Engineer: The target is a TIGR02450 family Trp-rich protein from Burkholderiaceae.

Target sequence: MPQDQNFVDVKKLHHSKWTAVTPIERQKHFMVVQVIVPEDGSPIRQVVIEAVLTRQQKTIEWRSLKSREHWRSGWS

Starting nanobody, numbered sequentially along its chain: QVQLVESVGGLVQPGDSLRLSCAASGPPRSFFATAWFRQVPGKEREFVSHIRWDGETGYADSVEGRFTISRDSAKRTVYLQMNTLAPEDTAAYYCAAAILFDVDGRRPGNYDSWGQGTLVTVSS

This is the structural model for those sequences.
């Protein structure tokens, strides 16, 4: 349902802040540190997120940030 | 810890149908994706199908139009309906879940939990 999703503006992804609803390997706060721009000009699909405490990075599908079961916008 | 259990597979004739199920148990975590992979001895695991957190589905070219993935969230179960089976579909079928992150769903290394596998044999 659209009402059950976070609003995500793809143009504002870089440096956006996110809180994992369920901590991931005991890490709760993440930031988008890179937006991956496809060489062929296709729409942006992936971003790199970084766990604030450990600086561990992971490439993910940015659309999953819309999932309120998994993410909250901002650091809380 | 999350556990995945596939239904019993089977021995079928070419052209037959078979439905596999993958039931999750353990902590009630929402998955980013659930997928089916298959493996023939001596070869790498091959992507078959996935269903994502938002309901989007994907299929390997070799099965598209013949196989259908679906989910019953209340039962924490994902199904693979396999129609028009052919001898080349013979394999061990595995279900897998991406629990930690939403990653490329076609790569087996991106999945955090795996079932034990179930054998499907299509006679030649």
């Amino acid at each position: 349902m659209p009402q059950d999703q976070n609003f995500v503006d793809v143009k504002k992804l870089h440096h956006s802040k996110w809180t994992a609803v369920t901590p991931i390997e005991r890490q709760k706060h993440f930031m988008v540190v890179q937006v991956i721009v496809p060489e062929d000009g296709s729409p942006i699909r992936q971003v790199v997120i970084e766990a604030v405490l450990t600086r561990q990075q992971k490439t993910i599908e940015w659309r999953s940030l819309k999932s309120r079961e998994h993410w909250r916008s901002g650091w809380s | 810890q999350v556990q995945l259990v596939e239904s019993v597979g089977g021995l079928v004739q070419p052209g037959d149908s078979l439905r596999l199920s993958c039931a999750a148990s353990g902590p009630p975590r929402s998955f980013f994706a659930t997928a089916w992979f298959r493996q023939v001895p001596g070869k790498e695991r091959e992507f078959v199908s996935h269903i994502r957190w938002d309901g989007e589905t994907g299929y390997a070219d070799s099965v598209e139009g013949r196989f259908t993935i679906s989910r019953d969230s209340a039962k924490r179960t994902v199904y693979l309906q396999m129609n028009t089976l052919a001898p080349e579909d013979t394999a061990a079928y595995y279900c897998a879940a991406a629990i930690l992150f939403d990653v490329d769903g076609r790569r087996p290394g991106n999945y955090d939990s795996w079932g034990q596998g179930t054998l499907v044999t299509v006679s030649s």

Analyst: All the structures and binding effects discussed here are computed, and none is measured.

Engineer: What does F101L+V103A do in the binder's CDR3?

Analyst: It is predicted to diminish binding greatly. The binder's Phe101 lies against the target's Ile24, Phe30, Ile49, Lys58 and Ile60, while Val103 only grazes the surface. The candidate has no reliable placement. Leucine may be too small for that largely hydrophobic patch, though the replacements cannot be judged separately. The starting design remains the reference.

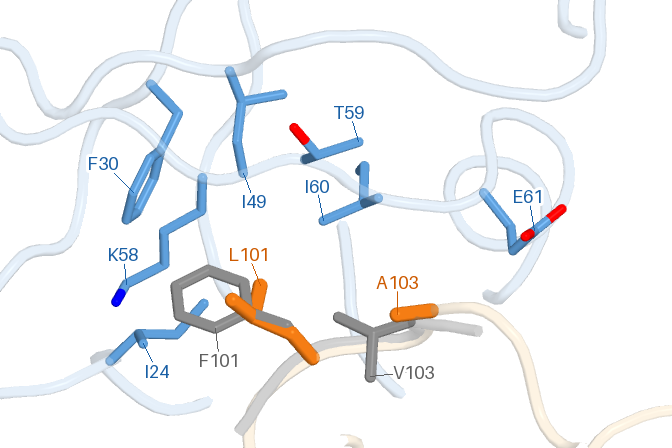
F101L+V103A near the target's Ile24, Phe30, Lys58 and Ile60, with old side chains gray, new ones orange and target residues blue. Dashes in these pictures mark polar contacts in a single prediction; the text counts only contacts that most of the models share.

Engineer: How about I99L, also in CDR3?

Analyst: That is predicted to be damaging, so Ile99 stays. Neither isoleucine nor leucine keeps a steady hold on the target here, and the contacts do not explain the loss.

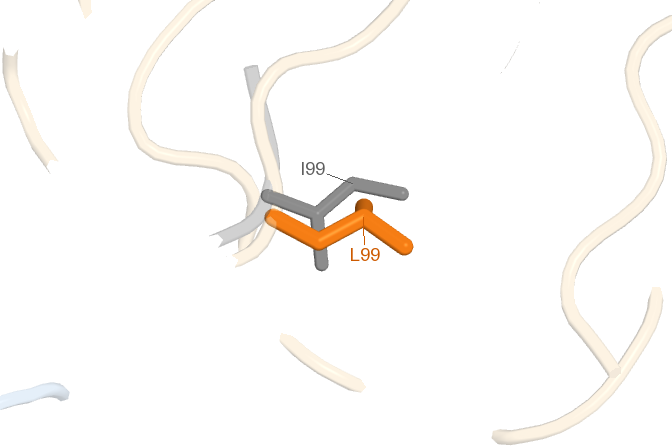
I99L, with no target residue close enough to be drawn.

Engineer: And S30N+V103R?

Analyst: The pair is predicted to be highly damaging and is dropped. The binder's Ser30, in CDR1, hydrogen-bonds to the target's Glu69 and, through its backbone, to His70. The candidate's position is too uncertain to read new contacts. Asparagine might fit this polar spot poorly, but Arg103 arrives with it.

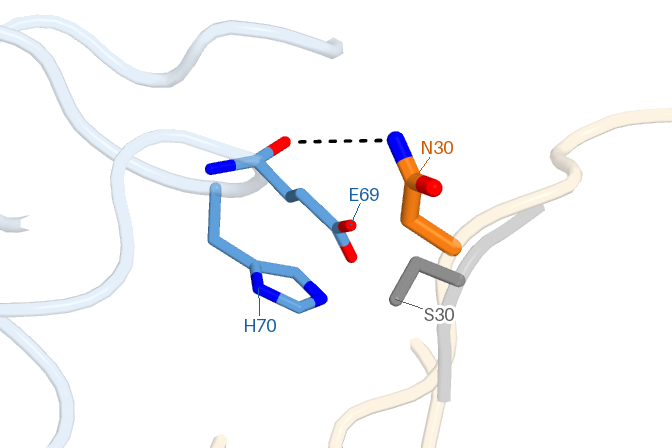
S30N beside the target's Glu69 and His70.

Engineer: What happens with D102N in CDR3?

Analyst: Binding is predicted to diminish, and the reference stands. The binder's Asp102 makes a backbone-to-backbone hydrogen bond with the target's strand residue Glu61 and also hydrogen-bonds to Ser64. Asn102 merely brushes Glu61, and the binder shifts. Its Arg52 gains a salt bridge to Glu61, but its Trp53 leaves the target's Ser64 and Lys66. Aspartate seems to help seat the loop.

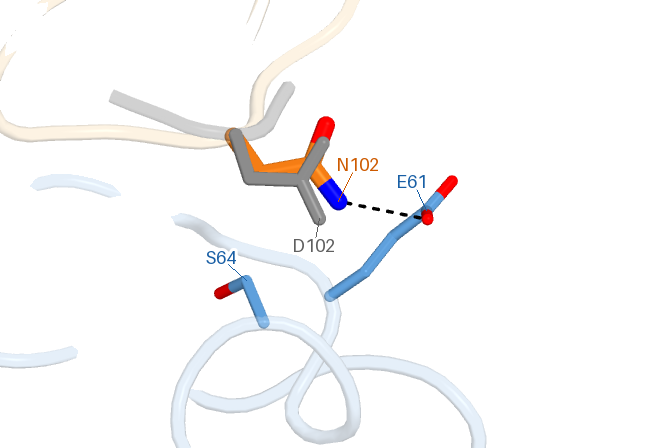
D102N next to the target's Glu61 and Ser64.

Engineer: Where does F32M+V103R lead?

Analyst: It is predicted to boost binding and becomes the reference. In CDR1, Met32 rests on the target's Ser64 and His70, as Phe32 does. Arg103 reaches further than valine, lying along the target's Lys58 and Ile60 and hydrogen-bonding to the Thr59 backbone, which may outweigh the like charge of Lys58.

The binder also gains contacts from Pro28 to the target's Thr22, Ile99 to Ile24 and Leu100 to Ala20, while Ser30 loses some of its own and Trp53 leaves Lys66. Neither replacement earns the credit alone, but Arg103 can evidently be accommodated, which casts suspicion on Asn30 in the earlier pair.

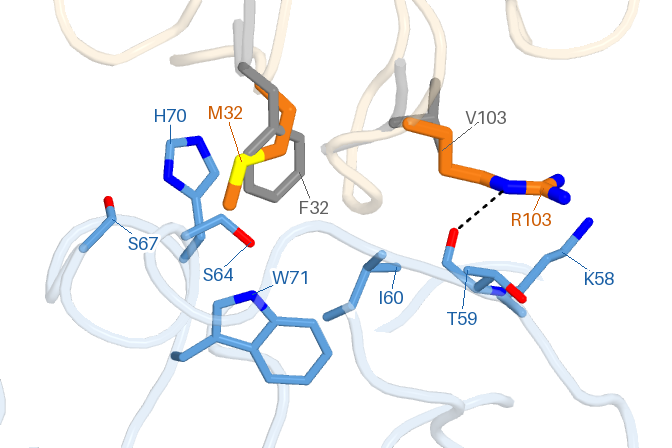
F32M+V103R with the target's Lys58, Thr59, Ile60, Ser64 and His70.

Engineer: What about W53H+F101Y?

Analyst: This one is predicted to diminish binding sharply and is not kept. The binder's Trp53, in CDR2, covers the target's Ser64 and Ser67, and Phe101 sits in its hydrophobic patch, now including Trp71. No dependable complex emerges. Histidine offers less surface and tyrosine adds a hydroxyl that may be costly to bury, so either could be responsible.

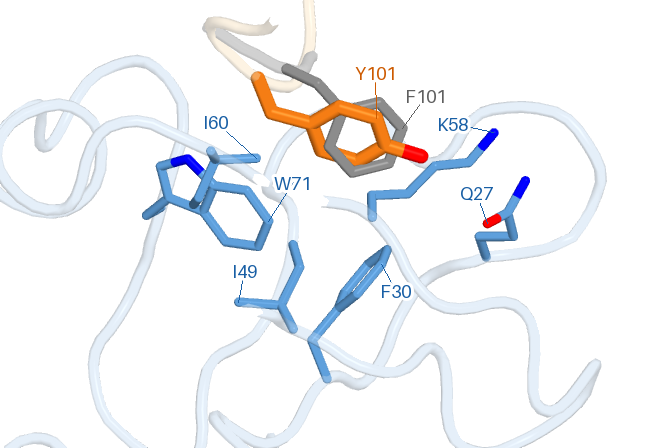
F101Y among the target's Phe30, Ile49, Lys58, Ile60 and Trp71.

Engineer: And W53H by itself?

Analyst: Alone it is predicted to be severely damaging, so Trp53 stays. His53 only skims the target's Ser67, Glu69 and His70. Further away, the binder's Leu100 loses the target's Phe30, and Arg103 loses its bond to Thr59. The broad indole against the target's short helix probably steadies the whole interface. This also leaves the effect of Tyr101 unresolved.

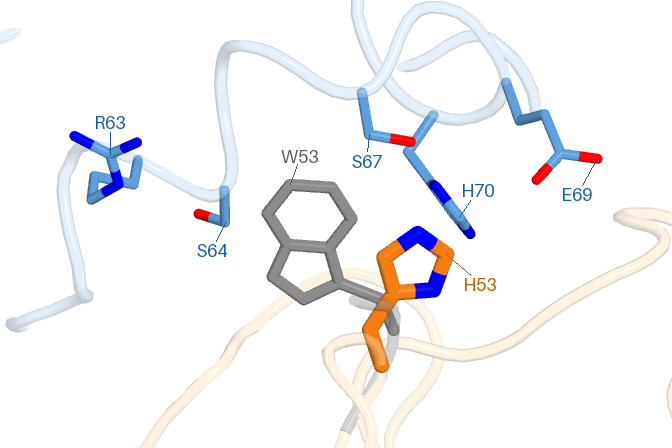
W53H near the target's Ser64, Ser67, Glu69 and His70.

Engineer: How does T34S+R52K fare?

Analyst: It is predicted to be advantageous, and both replacements enter the reference. Position 34, in CDR1, has no steady target contact before or after. In CDR2, Arg52 grazes the target's Glu61, whereas Lys52 makes no lasting contact. The binder's Trp53 gains the target's Arg63, and Ser30 recovers its backbone hydrogen bond to His70. The benefit looks indirect, perhaps from the loops settling differently.

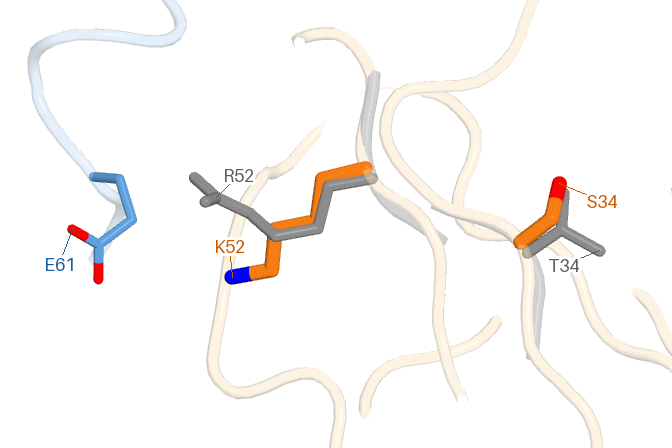
T34S+R52K with the target's Glu61.

Engineer: What is the effect of P28S+D102K?

Analyst: Together they are predicted to diminish binding heavily, leaving the reference unchanged. The binder's Pro28, in CDR1, touches the target's Thr22, and Asp102 pairs with the Glu61 backbone. The candidate cannot be placed with confidence. Losing proline could loosen CDR1, and lysine reverses the charge at a position already sensitive to change.

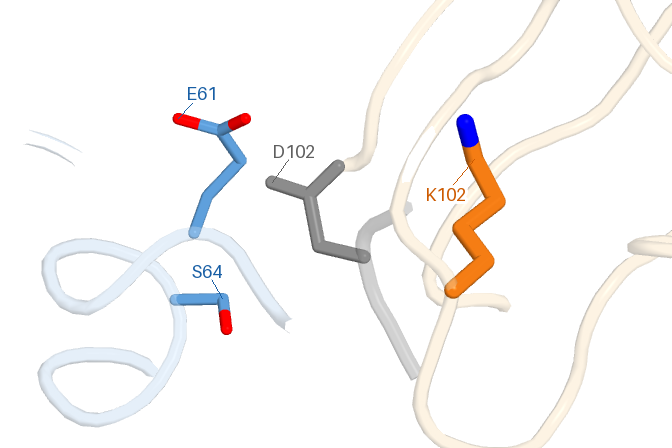
D102K laid onto the earlier design's pose, beside the target's Glu61 and Ser64.

Engineer: How about F31Y+D102E?

Analyst: These are predicted to be damaging and are set aside. In CDR1, Tyr31 has only the faint contact with the target's His70 that Phe31 has. Glu102 preserves the backbone bond to Glu61 and the packing against Glu61 and Ser64. With so little altered, the contacts offer no clear cause.

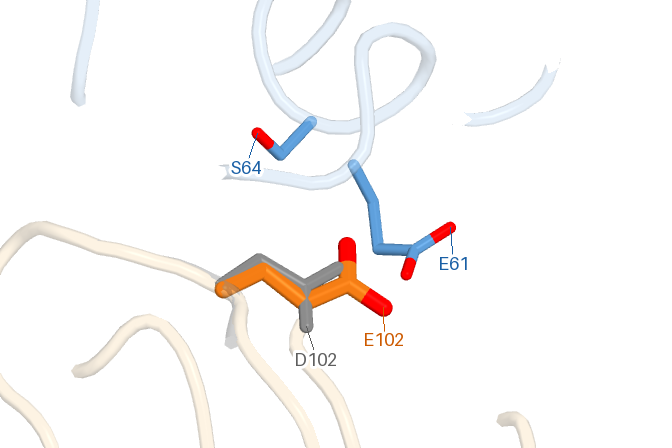
D102E against the target's Glu61 and Ser64.

Engineer: What does L100F do in CDR3?

Analyst: It is predicted to diminish binding, so leucine is retained. The binder's Leu100 nestles among the target's Ala20, Ile24, Phe30 and Trp71, but Phe100 keeps only Ile24. The binder's Pro28, Ser30 and Trp53 lose contacts too. A rigid ring apparently cannot enter the space that a branched aliphatic side chain fills.

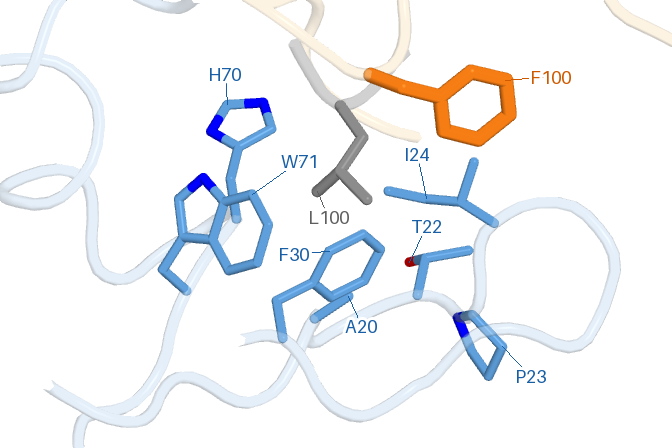
L100F by the target's Ala20, Ile24, Phe30 and Trp71.

Engineer: And F101R?

Analyst: Arginine there is predicted to be very damaging, and Phe101 stays. The binder's ring contacts the target's Ile24, Phe30, Ile49, Lys58, Ile60 and Trp71, while the candidate finds no convincing position. Putting a positive charge into a greasy patch bordered by lysine is a likely cause.

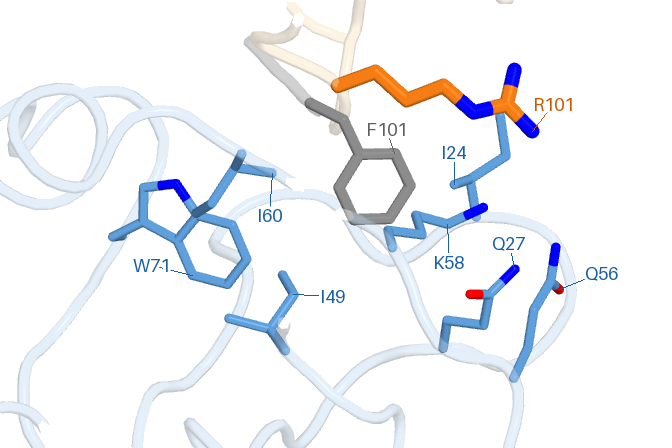
F101R among the target's Ile24, Ile49, Lys58, Ile60 and Trp71.

Engineer: What comes of K52R+L100Y?

Analyst: Binding is predicted to diminish, and neither is adopted. Like phenylalanine, Tyr100 touches only the target's Ile24, giving up Ala20, Phe30 and Trp71. The restored Arg52 comes close to the target's Arg45, a like charge, where the reference's lysine makes no steady contact. Both may contribute, though the pattern again suggests that rings fit position 100 poorly.

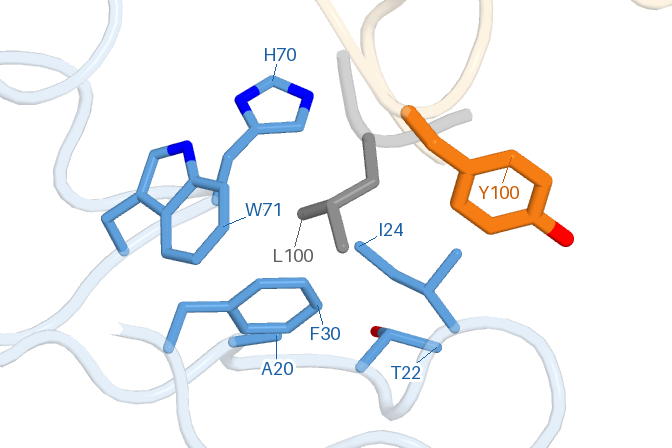
L100Y near the target's Ala20, Ile24, Phe30 and Trp71.

Engineer: What about I99L on the current reference?

Analyst: This time it is predicted to boost binding, and the candidate becomes the reference. Leu99 leans on the target's Ile24, as Ile99 now does. The binder's Arg29 gains packing against the target's Thr22 and a hydrogen bond to its backbone, and Ser30 settles against Glu69, although Pro28 lets go of Thr22. In the starting design position 99 has no steady partner, so leucine's shape may pay off only once it reaches Ile24.

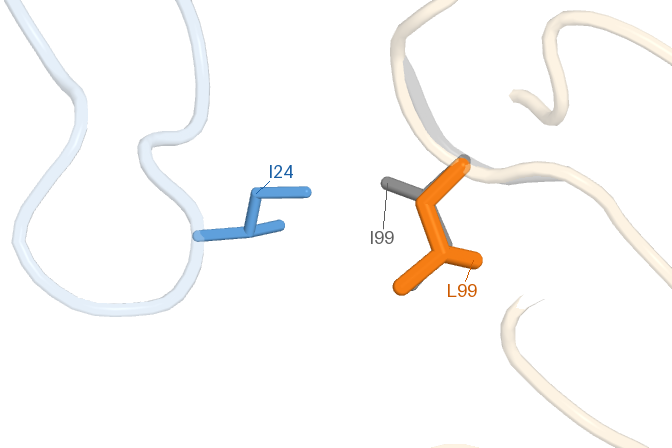
I99L beside the target's Ile24.

Engineer: How does L100M+F101S turn out?

Analyst: It is predicted to diminish binding drastically and is discarded. The binder's Leu100 and Phe101 share the hydrophobic surface around the target's Ile24, Phe30 and Trp71, and the candidate yields no trustworthy arrangement. Small, polar serine would leave much of that uncovered, while methionine's own effect is unknown.

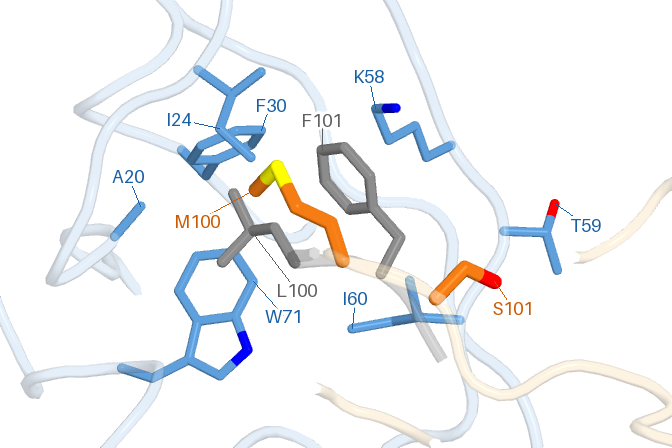
L100M+F101S with the target's Ala20, Ile24, Phe30, Ile60 and Trp71.

Engineer: And F31W+D102E?

Analyst: That combination is predicted to be strongly damaging, so the reference holds. Trp31 still just brushes the target's His70. Glu102 trades the backbone pairing with Glu61 for a salt bridge to the target's Lys58, while the binder's Phe101 loses Ile24 and Arg29 loses its bond to Thr22. The salt bridge seemingly cannot compensate. Glutamate keeps the pairing alongside Tyr31, so Trp31 may share the blame.

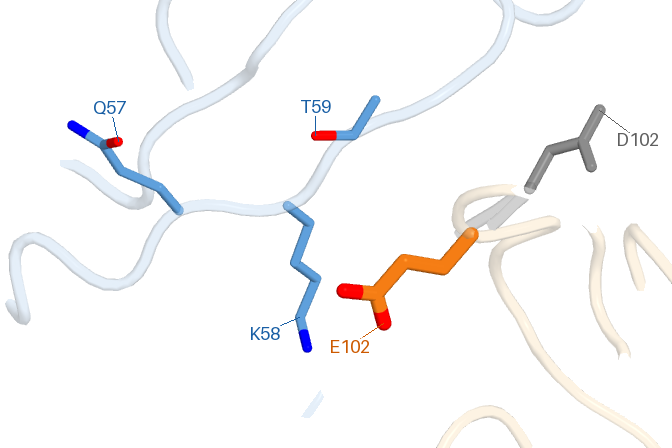
D102E with the old binder laid onto the new pose, near the target's Gln57, Lys58 and Thr59.

Engineer: What does R29V do in CDR1?

Analyst: It is predicted to diminish binding substantially, and Arg29 is kept. The arginine lies against the target's Thr22 and hydrogen-bonds to its backbone. With valine, the binder's location becomes uncertain. A short side chain without a hydrogen-bond donor probably cannot secure this edge of the interface.

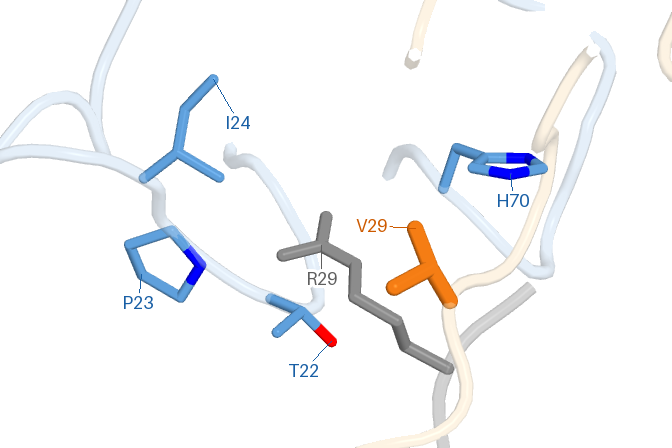
R29V laid onto the earlier design's pose, near the target's Thr22, Pro23, Ile24 and His70.

Engineer: And W53H+F101E?

Analyst: The pair is predicted to be extremely damaging and is not carried forward. It removes the binder's indole from the target's Arg63, Ser64 and Ser67 and puts a carboxylate where Phe101 meets hydrophobic residues. No credible complex results. W53H is already costly alone, so glutamate's share is unclear.

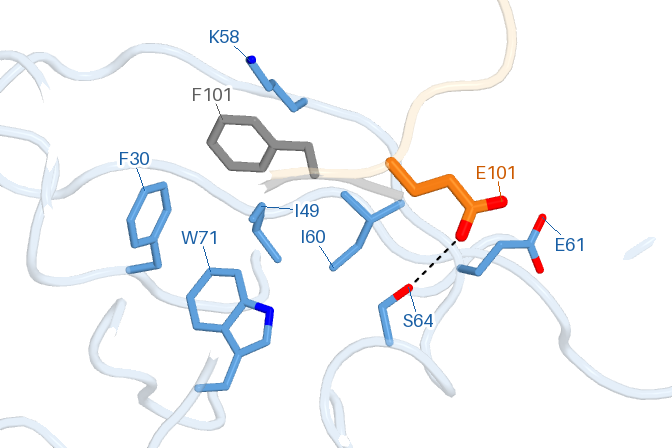
F101E among the target's Phe30, Ile49, Lys58, Ile60 and Trp71.

Engineer: Which design is best overall?

Analyst: The one carrying F32M+T34S+R52K+I99L+V103R. It is predicted to boost binding greatly over the start, and its modelled interface is confident.

Its sequence is: QVQLVESVGGLVQPGDSLRLSCAASGPPRSFMASAWFRQVPGKEREFVSHIKWDGETGYADSVEGRFTISRDSAKRTVYLQMNTLAPEDTAAYYCAAALLFDRDGRRPGNYDSWGQGTLVTVSS

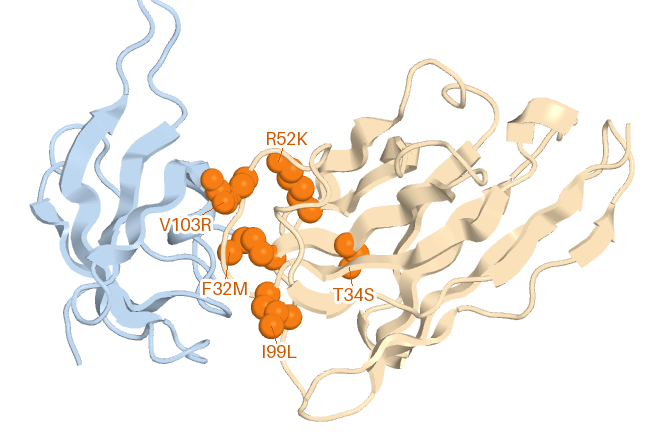
The whole final complex, with the target pale blue, the binder pale orange and side chains that differ from the start as orange spheres.

Engineer: What does this target want from a binder?

Analyst: The predictions favor a hydrophobic CDR3 over the target's Ile24, Phe30, Ile60 and Trp71, with phenylalanine at 101, leucine at 100 and, once it reaches Ile24, leucine at 99. Beside these, they favor Asp102 pairing with the target's Glu61 backbone and a long Arg103 reaching the Thr59 backbone.

In the other loops, they favor the broad Trp53 against the target's helix, Arg29 at Thr22, and a small, polar Ser30 at Glu69 and His70. Met32, Ser34 and Lys52 belong to the preferred design, though each is supported only as part of a pair.

The predictions argue against rings at 100, arginine at 101, histidine at 53 and valine at 29. Every candidate that replaces Phe101 or Asp102 fares worse, and a new salt bridge does not rescue one that loses the backbone pairing.